Client: The site on my target, a DUF2277 domain-containing protein, mixes arginines and lysines with glutamates and a few nonpolar side chains. How does an antibody complement one charge without crowding its neighbour?

Target: MCRSIKTLRPPAQPQWATDDEIHEAALQYVRKVSGFRAPAAHNREVFEHAVAEVARATAALMAGLEVKGQS

Starting Fv: VH: QVQLVQSGAEVKKPGSSVKVSCKASGGLFFNKEISWVRQAPGQGLEWMGGILANLDIINYAQKFQGRVTITADESTSTAYMELSSLRSEDTAVYYCAREMTGESELILAYWGRGTLVTVSS VL: DIQMTQSPSTLSASVGDRVTITCRASEGDKIYVAWYQQKPGKAPKLLIYKADTLESGVPSRFSGSRSGTEFTLTISSLQPDDFATYYCQQSDETPLTFGGGTKVEIK

Computed backbone of the complex, before any changes:
Amino acid sequence: MCRSIKTLRPPAQPQWATDDEIHEAALQYVRKVSGFRAPAAHNREVFEHAVAEVARATAALMAGLEVKGQS
Amino acid sequence: QVQLVQSGAEVKKPGSSVKVSCKASGGLFFNKEISWVRQAPGQGLEWMGGILANLDIINYAQKFQGRVTITADESTSTAYMELSSLRSEDTAVYYCAREMTGESELILAYWGRGTLVTVSS
Amino acid sequence: DIQMTQSPSTLSASVGDRVTITCRASEGDKIYVAWYQQKPGKAPKLLIYKADTLESGVPSRFSGSRSGTEFTLTISSLQPDDFATYYCQQSDETPLTFGGGTKVEIK
């Protein structure tokens, strides 16, 4: 089990993930796949752009999900 | 409200090892780097290394490579720093610090109170 | 590795003075720097990050700037609470490195 990325909508939660939680998950993904813990200046633009794009896609996923049997 | 609670002061003999703990509360422990920074009496701040536990990424400052081991226990939200082959110049306050939430840069926003380690014969 | 050279090492000032502390990075273009305040017996406290962004709860008399590889912390009007030691730290790459510190003392 990959413990690098936390579930953003636990089964018992009555509300969706916050913008901060989504961003932190995206950052964790980009750190993992790039192998960079943080961007040096020359990589900052590409790194932060990747984080933003992953966060945007994740937010769209979370907004669009439907869970059967729950309000 | 992130809090970092460190283990208590230690007195050690030269040649021995010390292991300092840093327990984090307030969430997001696994996603955020814990760094170790020391400060000898009357001296400046010195970064020793850091761990990003959920990715198993560990970096050490070259000066401490081979003597420092940084680990983390996710079940207890606790990071550890062990320094071996202690010398008198290793007498210092050892701080743990956690990176800022919401930034990709390694910004040390939260600090423990420090652990005094005294190395004397 | 990026080395941070901080000056002055000690600064004597009076309440109300404008205080300027400088750090110079040995290399790098457009790197980010954080500034910390430390009082005796206490852990450092973050003041400024990303060269010029003020941390929440830090008084607006503190400001930071970058010009090339030179970074400046400014206290526009020194207050009694500001007598402390200040450190810069480059946050751009590991190993993280700190400046040597500037002790701001009462004149």
């Amino acid at each position: 089990m990959c413990r690098s990325i936390k579930t953003l909508r636990p089964p018992a939660q009555p509300q969706w993930a916050t913008d901060d939680e989504i961003h932190e998950a995206a950052l964790q993904y980009v750190r993992k796949v790039s192998g960079f813990r943080a961007p040096a200046a020359h990589n900052r633009e590409v790194f932060e752009h990747a984080v933003a794009e992953v966060a945007r896609a994740t937010a769209a996923l979370m907004a669009g999900l439907e869970v059967k049997g729950q309000s | 409200q992130v809090q970092l609670v460190q283990s208590g002061a230690e007195v050690k003999k030269p040649g021995s090892s010390v292991k300092v703990s840093c327990k984090a509360s307030g969430g997001l422990f696994f996603n955020k780097e814990i760094s170790w920074v020391r400060q000898a009496p009357g001296q400046g701040l010195e970064w020793m290394g850091g761990i990003l536990a959920n990715l198993d990424i560990i970096n050490y400052a070259q000066k401490f490579q081979g003597r420092v081991t940084i680990t983390a226990d996710e079940s207890t939200s606790t990071a550890y720093m062990e320094l071996s082959s202690l010398r008198s110049e290793d007498t210092a306050v050892y701080y743990c610090a956690r990176e800022m939430t919401g930034e990709s840069e390694l910004i040390l926003a939260y600090w423990g109170r420090g652990t005094l380690v005294t190395v004397s014969s | 590795d990026i080395q941070m050279t901080q000056s002055p090492s000690t600064l004597s000032a009076s309440v109300g003075d404008r205080v300027t502390i400088t750090c110079r990075a040995s290399e790098g273009d457009k790197i980010y720097v954080a500034w910390y305040q430390q009082k005796p017996g206490k852990a450092p406290k973050l003041l400024i990050y990303k060269a010029d962004t003020l941390e929440s709860g830090v008084p607006s008399r503190f400001s930071g700037s970058r010009s090339g590889t030179e970074f400046t912390l400014t206290i526009s009007s020194l207050q009694p609470d500001d007598f402390a030691t200040y450190y810069c730290q480059q946050s751009d790459e590991t190993p993280l490195t700190f400046g040597g510190g500037t002790k701001v003392e009462i004149k």

Consultant: We can judge that mutant by mutant against the incumbent, the best design so far. All structures and binding effects here are computed and would need testing in the laboratory. Numbering is sequential along each chain. Antibody residues are marked heavy or light; unmarked ones belong to the target.

Client: What happens with heavy Gly102→Tyr + heavy Glu105→Pro + light Asp92→Gly?

Consultant: The mutant is predicted to diminish binding. Originally, heavy Gly102 in CDR-H3 hydrogen-bonds through its backbone to Glu24, while heavy Glu105 and light Asp92 form salt bridges with Arg44. Removing both acids may be costly, but no reliable pose emerges to confirm that.

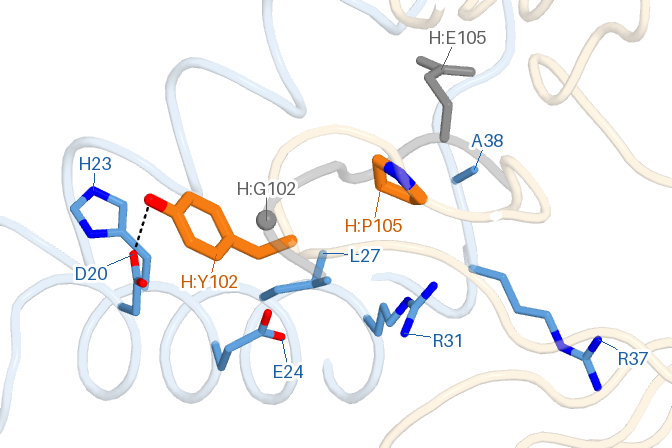
Heavy Gly102→Tyr + heavy Glu105→Pro near Glu24 and Arg31, with old side chains gray, new ones orange and target residues blue. Here and below, any dashes link polar atoms that lie close in one sampled model; the text follows the consensus of the predictions, so the two can differ.

Client: And heavy Phe30→Ser + heavy Asn54→Arg + heavy Glu105→Ser?

Consultant: It comes out behind in the prediction, with its placement uncertain. Heavy Phe30 has no steady contact, but heavy Asn54 in CDR-H2 hydrogen-bonds to Ser4 and Gln28. Arginine there might be repelled by Arg3 and Lys6, and serine at heavy 105 cannot keep the salt bridge.

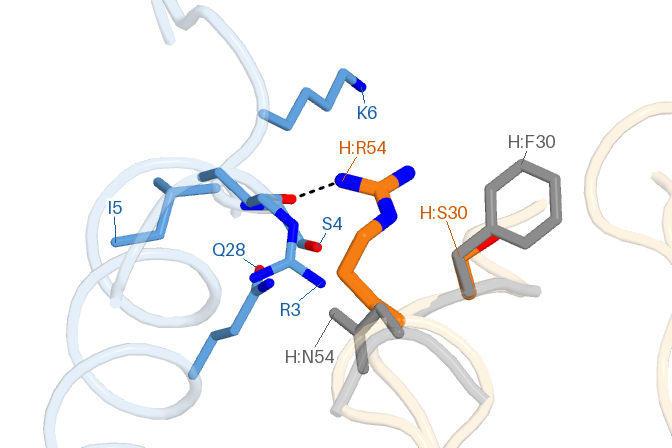
Heavy Asn54→Arg + heavy Phe30→Ser beside Arg3, Ser4 and Gln28.

Client: How about heavy Lys32→Tyr + heavy Ser104→Ala + light Lys30→Gly?

Consultant: Predicted binding is reduced. The mutations remove the charge that pairs heavy Lys32 with Glu24 and the hydroxyl that links heavy Ser104 to Glu48. Glycine may also loosen CDR-L1, where the light Lys30 backbone bonds to Arg44. The new contacts are unresolved.

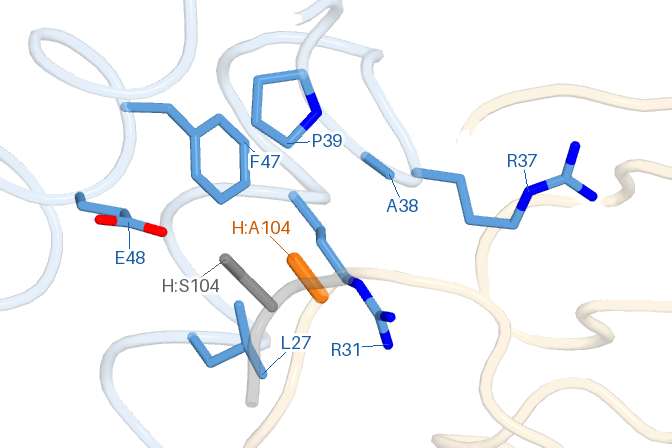
Heavy Ser104→Ala near Phe47 and Glu48.

Client: What about heavy Asn31→Arg + heavy Leu52→Met + heavy Ile57→Ser?

Consultant: The modelled interface improves, making this the incumbent. Heavy Asn31 in CDR-H1 simply rests on Gln28; arginine hydrogen-bonds to it and reaches Glu24 and Ala25. Flexible heavy Met52 spans Arg31 and Arg37, where leucine meets only Arg31. Heavy Ser57 replaces nonpolar contact with hydrogen bonds to Arg37. Any of these could contribute.

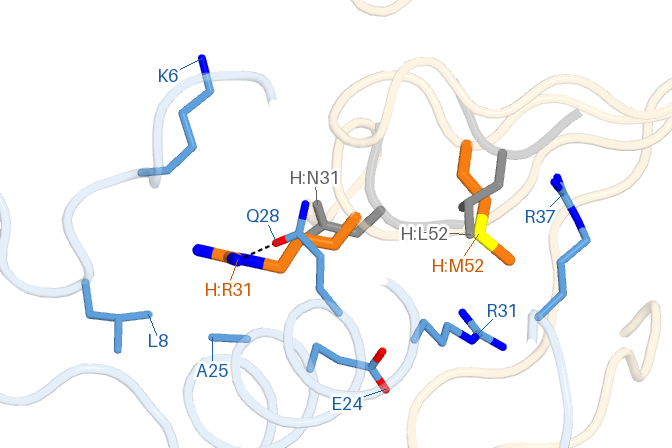
Heavy Asn31→Arg + heavy Leu52→Met with Gln28, Arg31 and Arg37.

Client: From there, heavy Leu28→Lys + heavy Ala53→Asp + heavy Asn59→Gln?

Consultant: That is predicted to destabilize the complex severely. In the incumbent, heavy Leu28 lies against Glu21 and Glu24, heavy Asn59 meets Arg37, and heavy Ala53 has no steady partner. Lysine looks suited to those glutamates, but without a trustworthy pose the cause stays open.

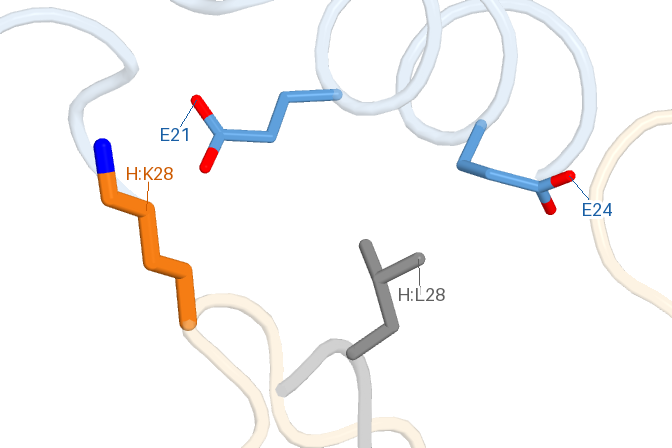
Heavy Leu28→Lys near Glu21 and Glu24, laid onto the earlier design's pose.

Client: What does heavy Gly102→Ala + light Asp92→Thr do?

Consultant: The modelled interface deteriorates, and the docking is uncertain. Threonine in CDR-L3 cannot reproduce the salt bridge from light Asp92 to Arg44. Alanine adds a methyl where the heavy Gly102 backbone approaches Glu24, possibly constraining the loop.

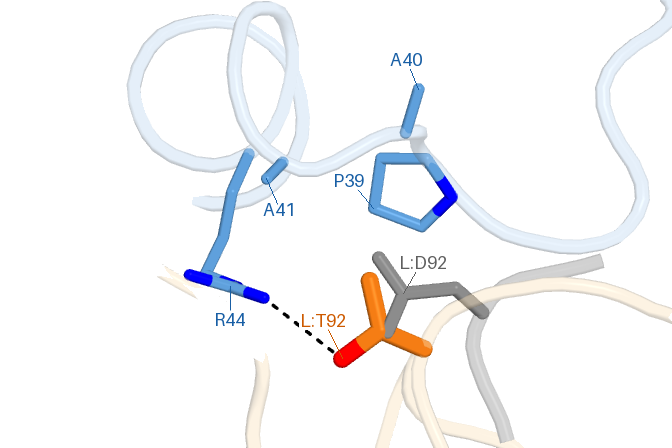
Light Asp92→Thr beside Ala41 and Arg44.

Client: Suppose we take heavy Arg31→Asn + heavy Lys32→Tyr + light Lys30→Asp?

Consultant: This mutant falls behind in the prediction, without a dependable pose. It shortens heavy 31, removes the salt bridge from heavy Lys32 to Glu24, and reverses a charge beside Arg44. Stripping both positive side chains from near Glu24 plausibly hurts.

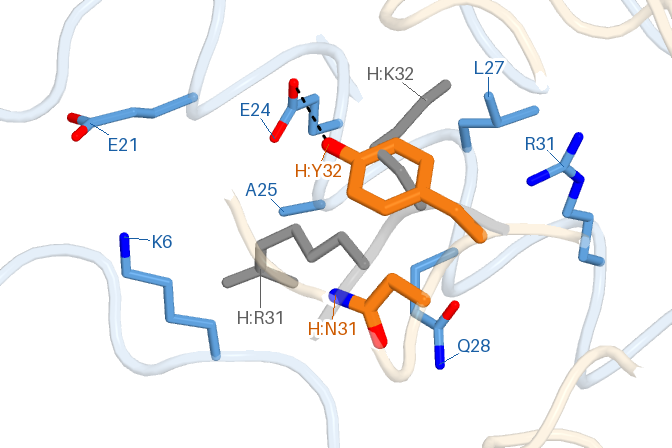
Heavy Arg31→Asn + heavy Lys32→Tyr near Glu24 and Gln28.

Client: And heavy Leu28→Asp + heavy Glu105→Gln?

Consultant: The pair is predicted to boost binding and becomes the incumbent. Heavy Glu105 attracts Arg44 but sits close to Glu48; neutral glutamine gives up the salt bridge and hydrogen-bonds to Glu48, probably relieving repulsion. Heavy Asp28 leaves Glu21 and Glu24 and only grazes Gln28, while heavy Arg31 shifts toward Lys6 and the Arg3 backbone. Neither mutation is isolated.

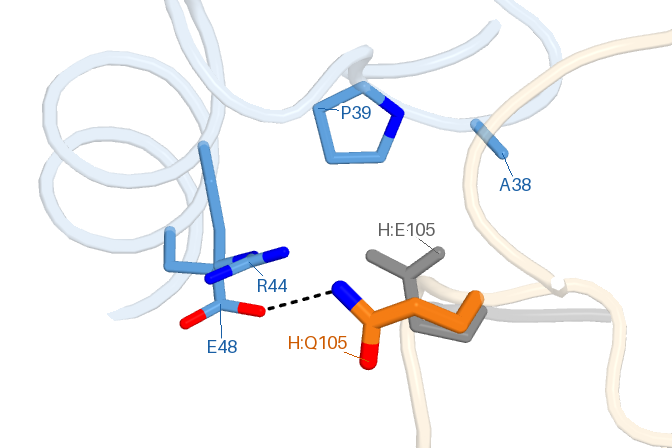
Heavy Glu105→Gln with Arg44 and Glu48.

Client: How does heavy Lys32→Trp + light Ser91→Ile + light Thr94→Glu fare?

Consultant: Predicted binding is improved, so all three carry forward. Heavy Lys32 pairs with Glu24 but lies near the like-charged Arg31. Tryptophan instead lays a broad, neutral ring across Glu24, Leu27 and Gln28 on the helix. Light Glu94 forms a salt bridge with Arg37, where threonine has no steady contact. Both look helpful, while light 91 has no stable partner before or after.

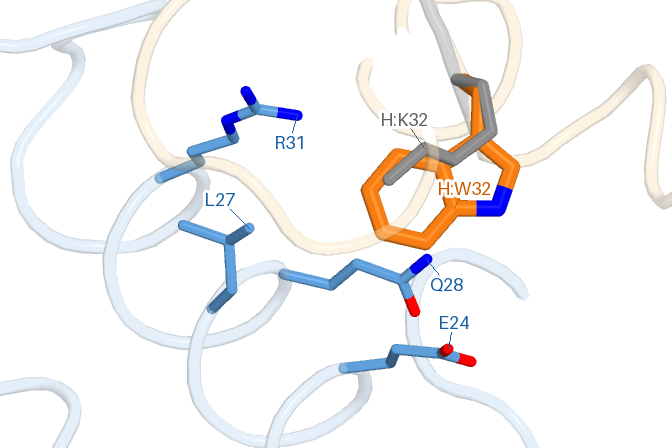
Heavy Lys32→Trp against Glu24, Leu27 and Gln28.

Client: What of heavy Leu55→Asn + heavy Gln105→Leu + light Tyr32→Trp?

Consultant: The modelled interface deteriorates sharply. Heavy Leu55 covers Arg31 and Lys32, whose long stems can suit a hydrocarbon. Asparagine gains backbone hydrogen bonds to Arg31 and Phe36 but loses Lys32, perhaps a poor exchange. Heavy 105 makes only glancing contact either way, and light Trp32 stays against Arg44.

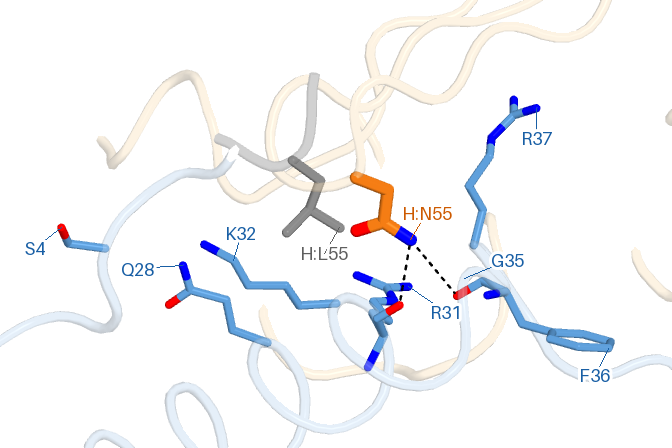
Heavy Leu55→Asn near Arg31, Lys32 and Phe36.

Client: Then heavy Trp32→Tyr + heavy Asn54→Ser + heavy Ser104→Ile?

Consultant: These are predicted to diminish binding. Tyrosine hydrogen-bonds to Glu24 but lacks tryptophan's packing along the helix, which may be the main loss. Heavy Ser54 still engages Ser4, and heavy Ile104 keeps serine's partners. Elsewhere, heavy Ser57 loses its hydrogen bonds to Arg37.

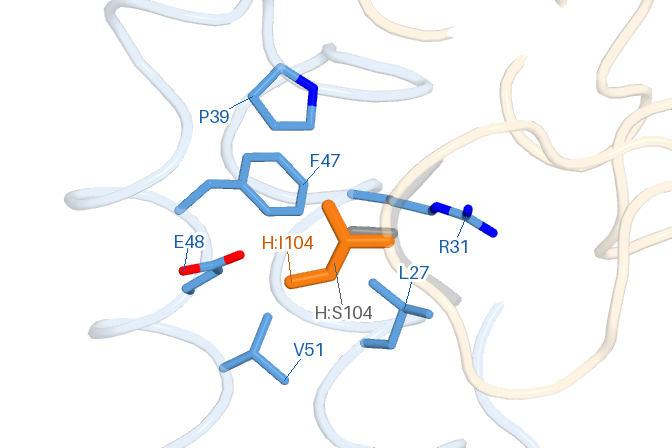
Heavy Ser104→Ile near Pro39, Phe47 and Glu48.

Client: What about heavy Ile51→Thr + heavy Ile58→Val + heavy Glu99→Asp?

Consultant: It comes out far behind in the prediction, which the direct contacts don't explain. Heavy 51 and 58 only brush Arg37 before and after, and heavy Asp99 keeps the salt bridge to Arg31. Smaller side chains may shift the loops, since heavy Arg31 loses hydrogen bonds and heavy Trp32 leaves Glu24.

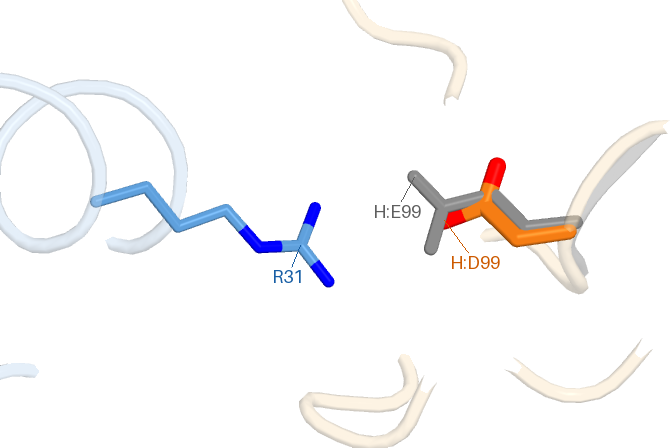
Heavy Glu99→Asp beside the target's Arg31.

Client: And heavy Arg31→Pro + heavy Ser104→Gly?

Consultant: Predicted binding is reduced. Both positions keep their backbone hydrogen bonds, but proline doesn't reach Arg3 or Lys6, and glycine gives up contact with Pro39, Phe47 and Glu48. The lost side-chain contacts probably matter.

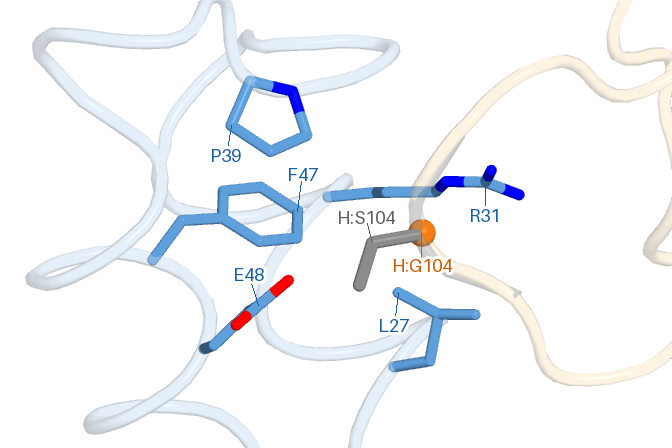
Heavy Ser104→Gly near Pro39, Phe47 and Glu48.

Client: What happens with heavy Gly50→Asn + heavy Gly102→Asn?

Consultant: The pair is predicted to destabilize the complex markedly. The glycine backbones bond to Arg37 and His23, respectively. Heavy Asn50 still bonds to Arg37, and heavy Asn102 reaches the Asp20 and Glu24 backbones. However, heavy Glu33 loses its salt bridge to Arg37 and heavy Trp32 leaves Gln28, suggesting that added bulk displaces neighbours.

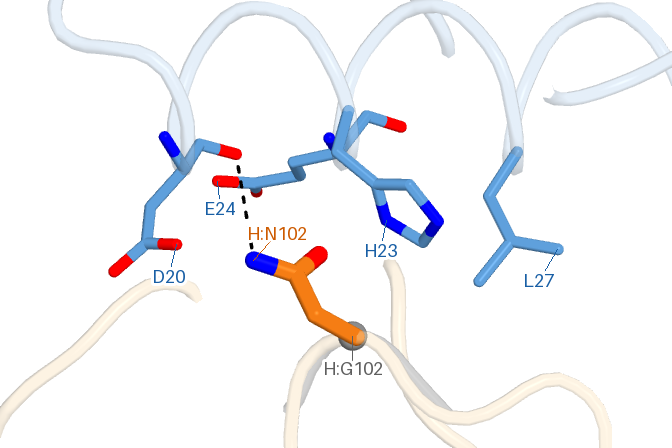
Heavy Gly102→Asn with Asp20, His23 and Glu24.

Client: How about heavy Phe30→Tyr + heavy Thr101→Val?

Consultant: Predicted binding is essentially unchanged, so the incumbent stays. Either ring at heavy 30 leans on Arg3, and valine meets Glu24 as the similarly shaped threonine does. A hydroxyl seems to matter little at either position.

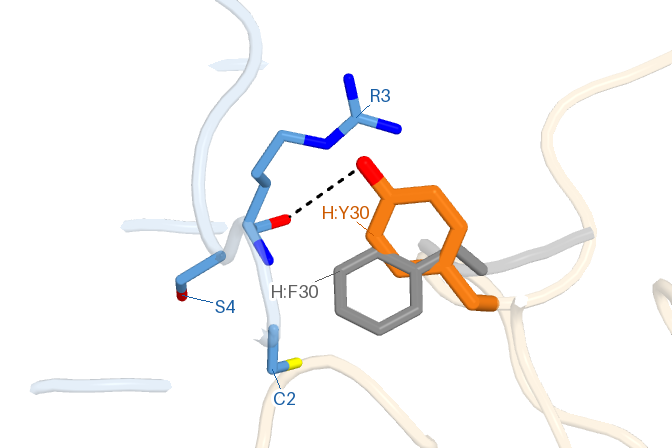
Heavy Phe30→Tyr beside Arg3.

Client: And light Tyr32→Leu + light Asp92→Ser?

Consultant: The mutant comes out about level in the prediction and isn't adopted. Leucine maintains tyrosine's contact with Arg44. Serine loses Ala41 and replaces the Arg44 salt bridge with a hydrogen bond, so that charge pair appears dispensable in this combination.

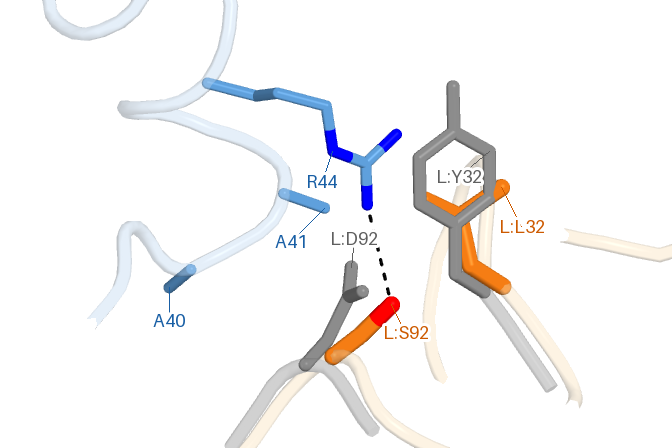
Light Asp92→Ser + light Tyr32→Leu near Ala41 and Arg44.

Client: What does heavy Arg31→Lys + heavy Ser57→Gly + light Asp92→Trp give?

Consultant: Predicted binding is greatly reduced, and no convincing pose is found. Lysine lacks the guanidinium that heavy Arg31 offers near Arg3, glycine removes a hydroxyl beside Arg37, and tryptophan may crowd Ala41 and Arg44. Their effects can't be separated.

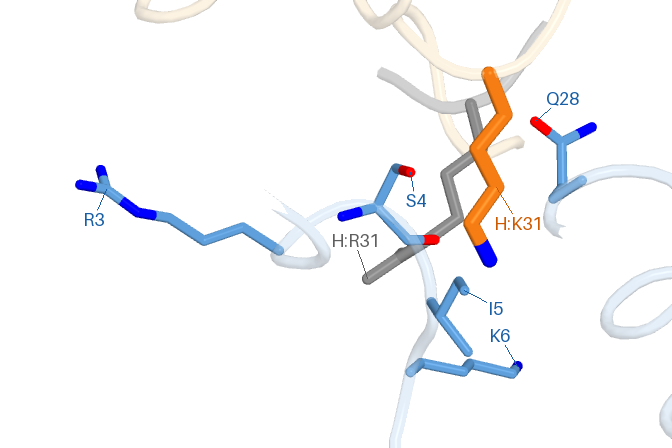
Heavy Arg31→Lys near Arg3, Lys6 and Gln28.

Client: And heavy Ile51→Thr + heavy Asn54→Asp + light Tyr32→Arg?

Consultant: The modelled interface deteriorates badly. Heavy Asp54 leaves Ser4 and gains a salt bridge with Lys32, but light Arg32 puts positive charge against Arg44, where tyrosine is neutral. Repulsion is a likely contributor. Heavy Thr51 still only skims Arg37, though both mutants carrying it fare poorly.

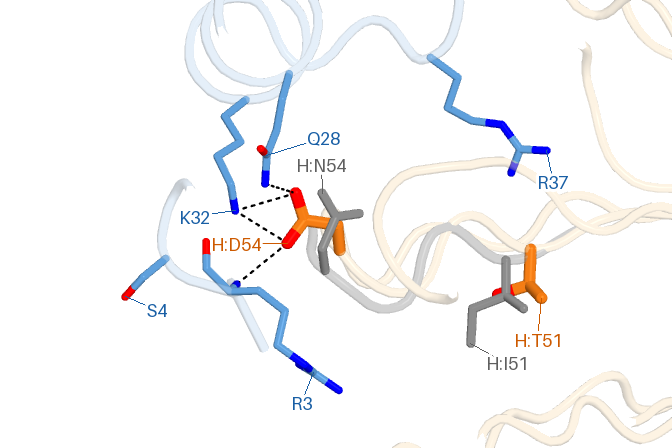
Heavy Asn54→Asp + heavy Ile51→Thr near Ser4, Lys32 and Arg37.

Client: Which design is best overall?

Consultant: The one combining heavy Leu28→Asp + Asn31→Arg + Lys32→Trp + Leu52→Met + Ile57→Ser + Glu105→Gln with light Ser91→Ile + Thr94→Glu. It comes out far ahead of the start in the prediction, although confidence in its interface is only moderate.

Final Fv: VH: QVQLVQSGAEVKKPGSSVKVSCKASGGDFFRWEISWVRQAPGQGLEWMGGIMANLDSINYAQKFQGRVTITADESTSTAYMELSSLRSEDTAVYYCAREMTGESQLILAYWGRGTLVTVSS VL: DIQMTQSPSTLSASVGDRVTITCRASEGDKIYVAWYQQKPGKAPKLLIYKADTLESGVPSRFSGSRSGTEFTLTISSLQPDDFATYYCQQIDEEPLTFGGGTKVEIK

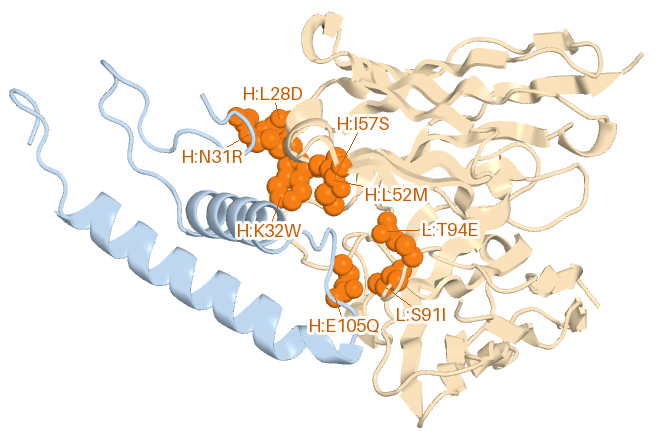
The final complex, with the target pale blue, the binder pale orange and side chains that differ from the start as orange spheres.

Client: So what does this target want from a binder?

Consultant: The predictions favor matching each patch separately, though grouped mutations leave individual roles inferred. The helix bearing Glu24, Leu27 and Gln28 suits tryptophan at heavy 32, with arginine at heavy 31 reaching toward Arg3 and Lys6. The target's Arg31 takes an acid at heavy 99 and nonpolar cover from heavy Met52 and heavy Leu55. Arg37 suits acids at heavy 33 and light 94, plus hydrogen bonds from heavy Ser57.

Between Arg44 and Glu48, they favor neutral glutamine at heavy 105, with serine at heavy 104 against Pro39 and Phe47. Arg44 accepts tyrosine or leucine at light 32, alongside aspartate or serine at light 92.

They argue against enlarging heavy Gly50 or heavy Gly102, trimming heavy Ile51, placing positive charge against Arg44, and trading broad packing for an extra hydrogen bond.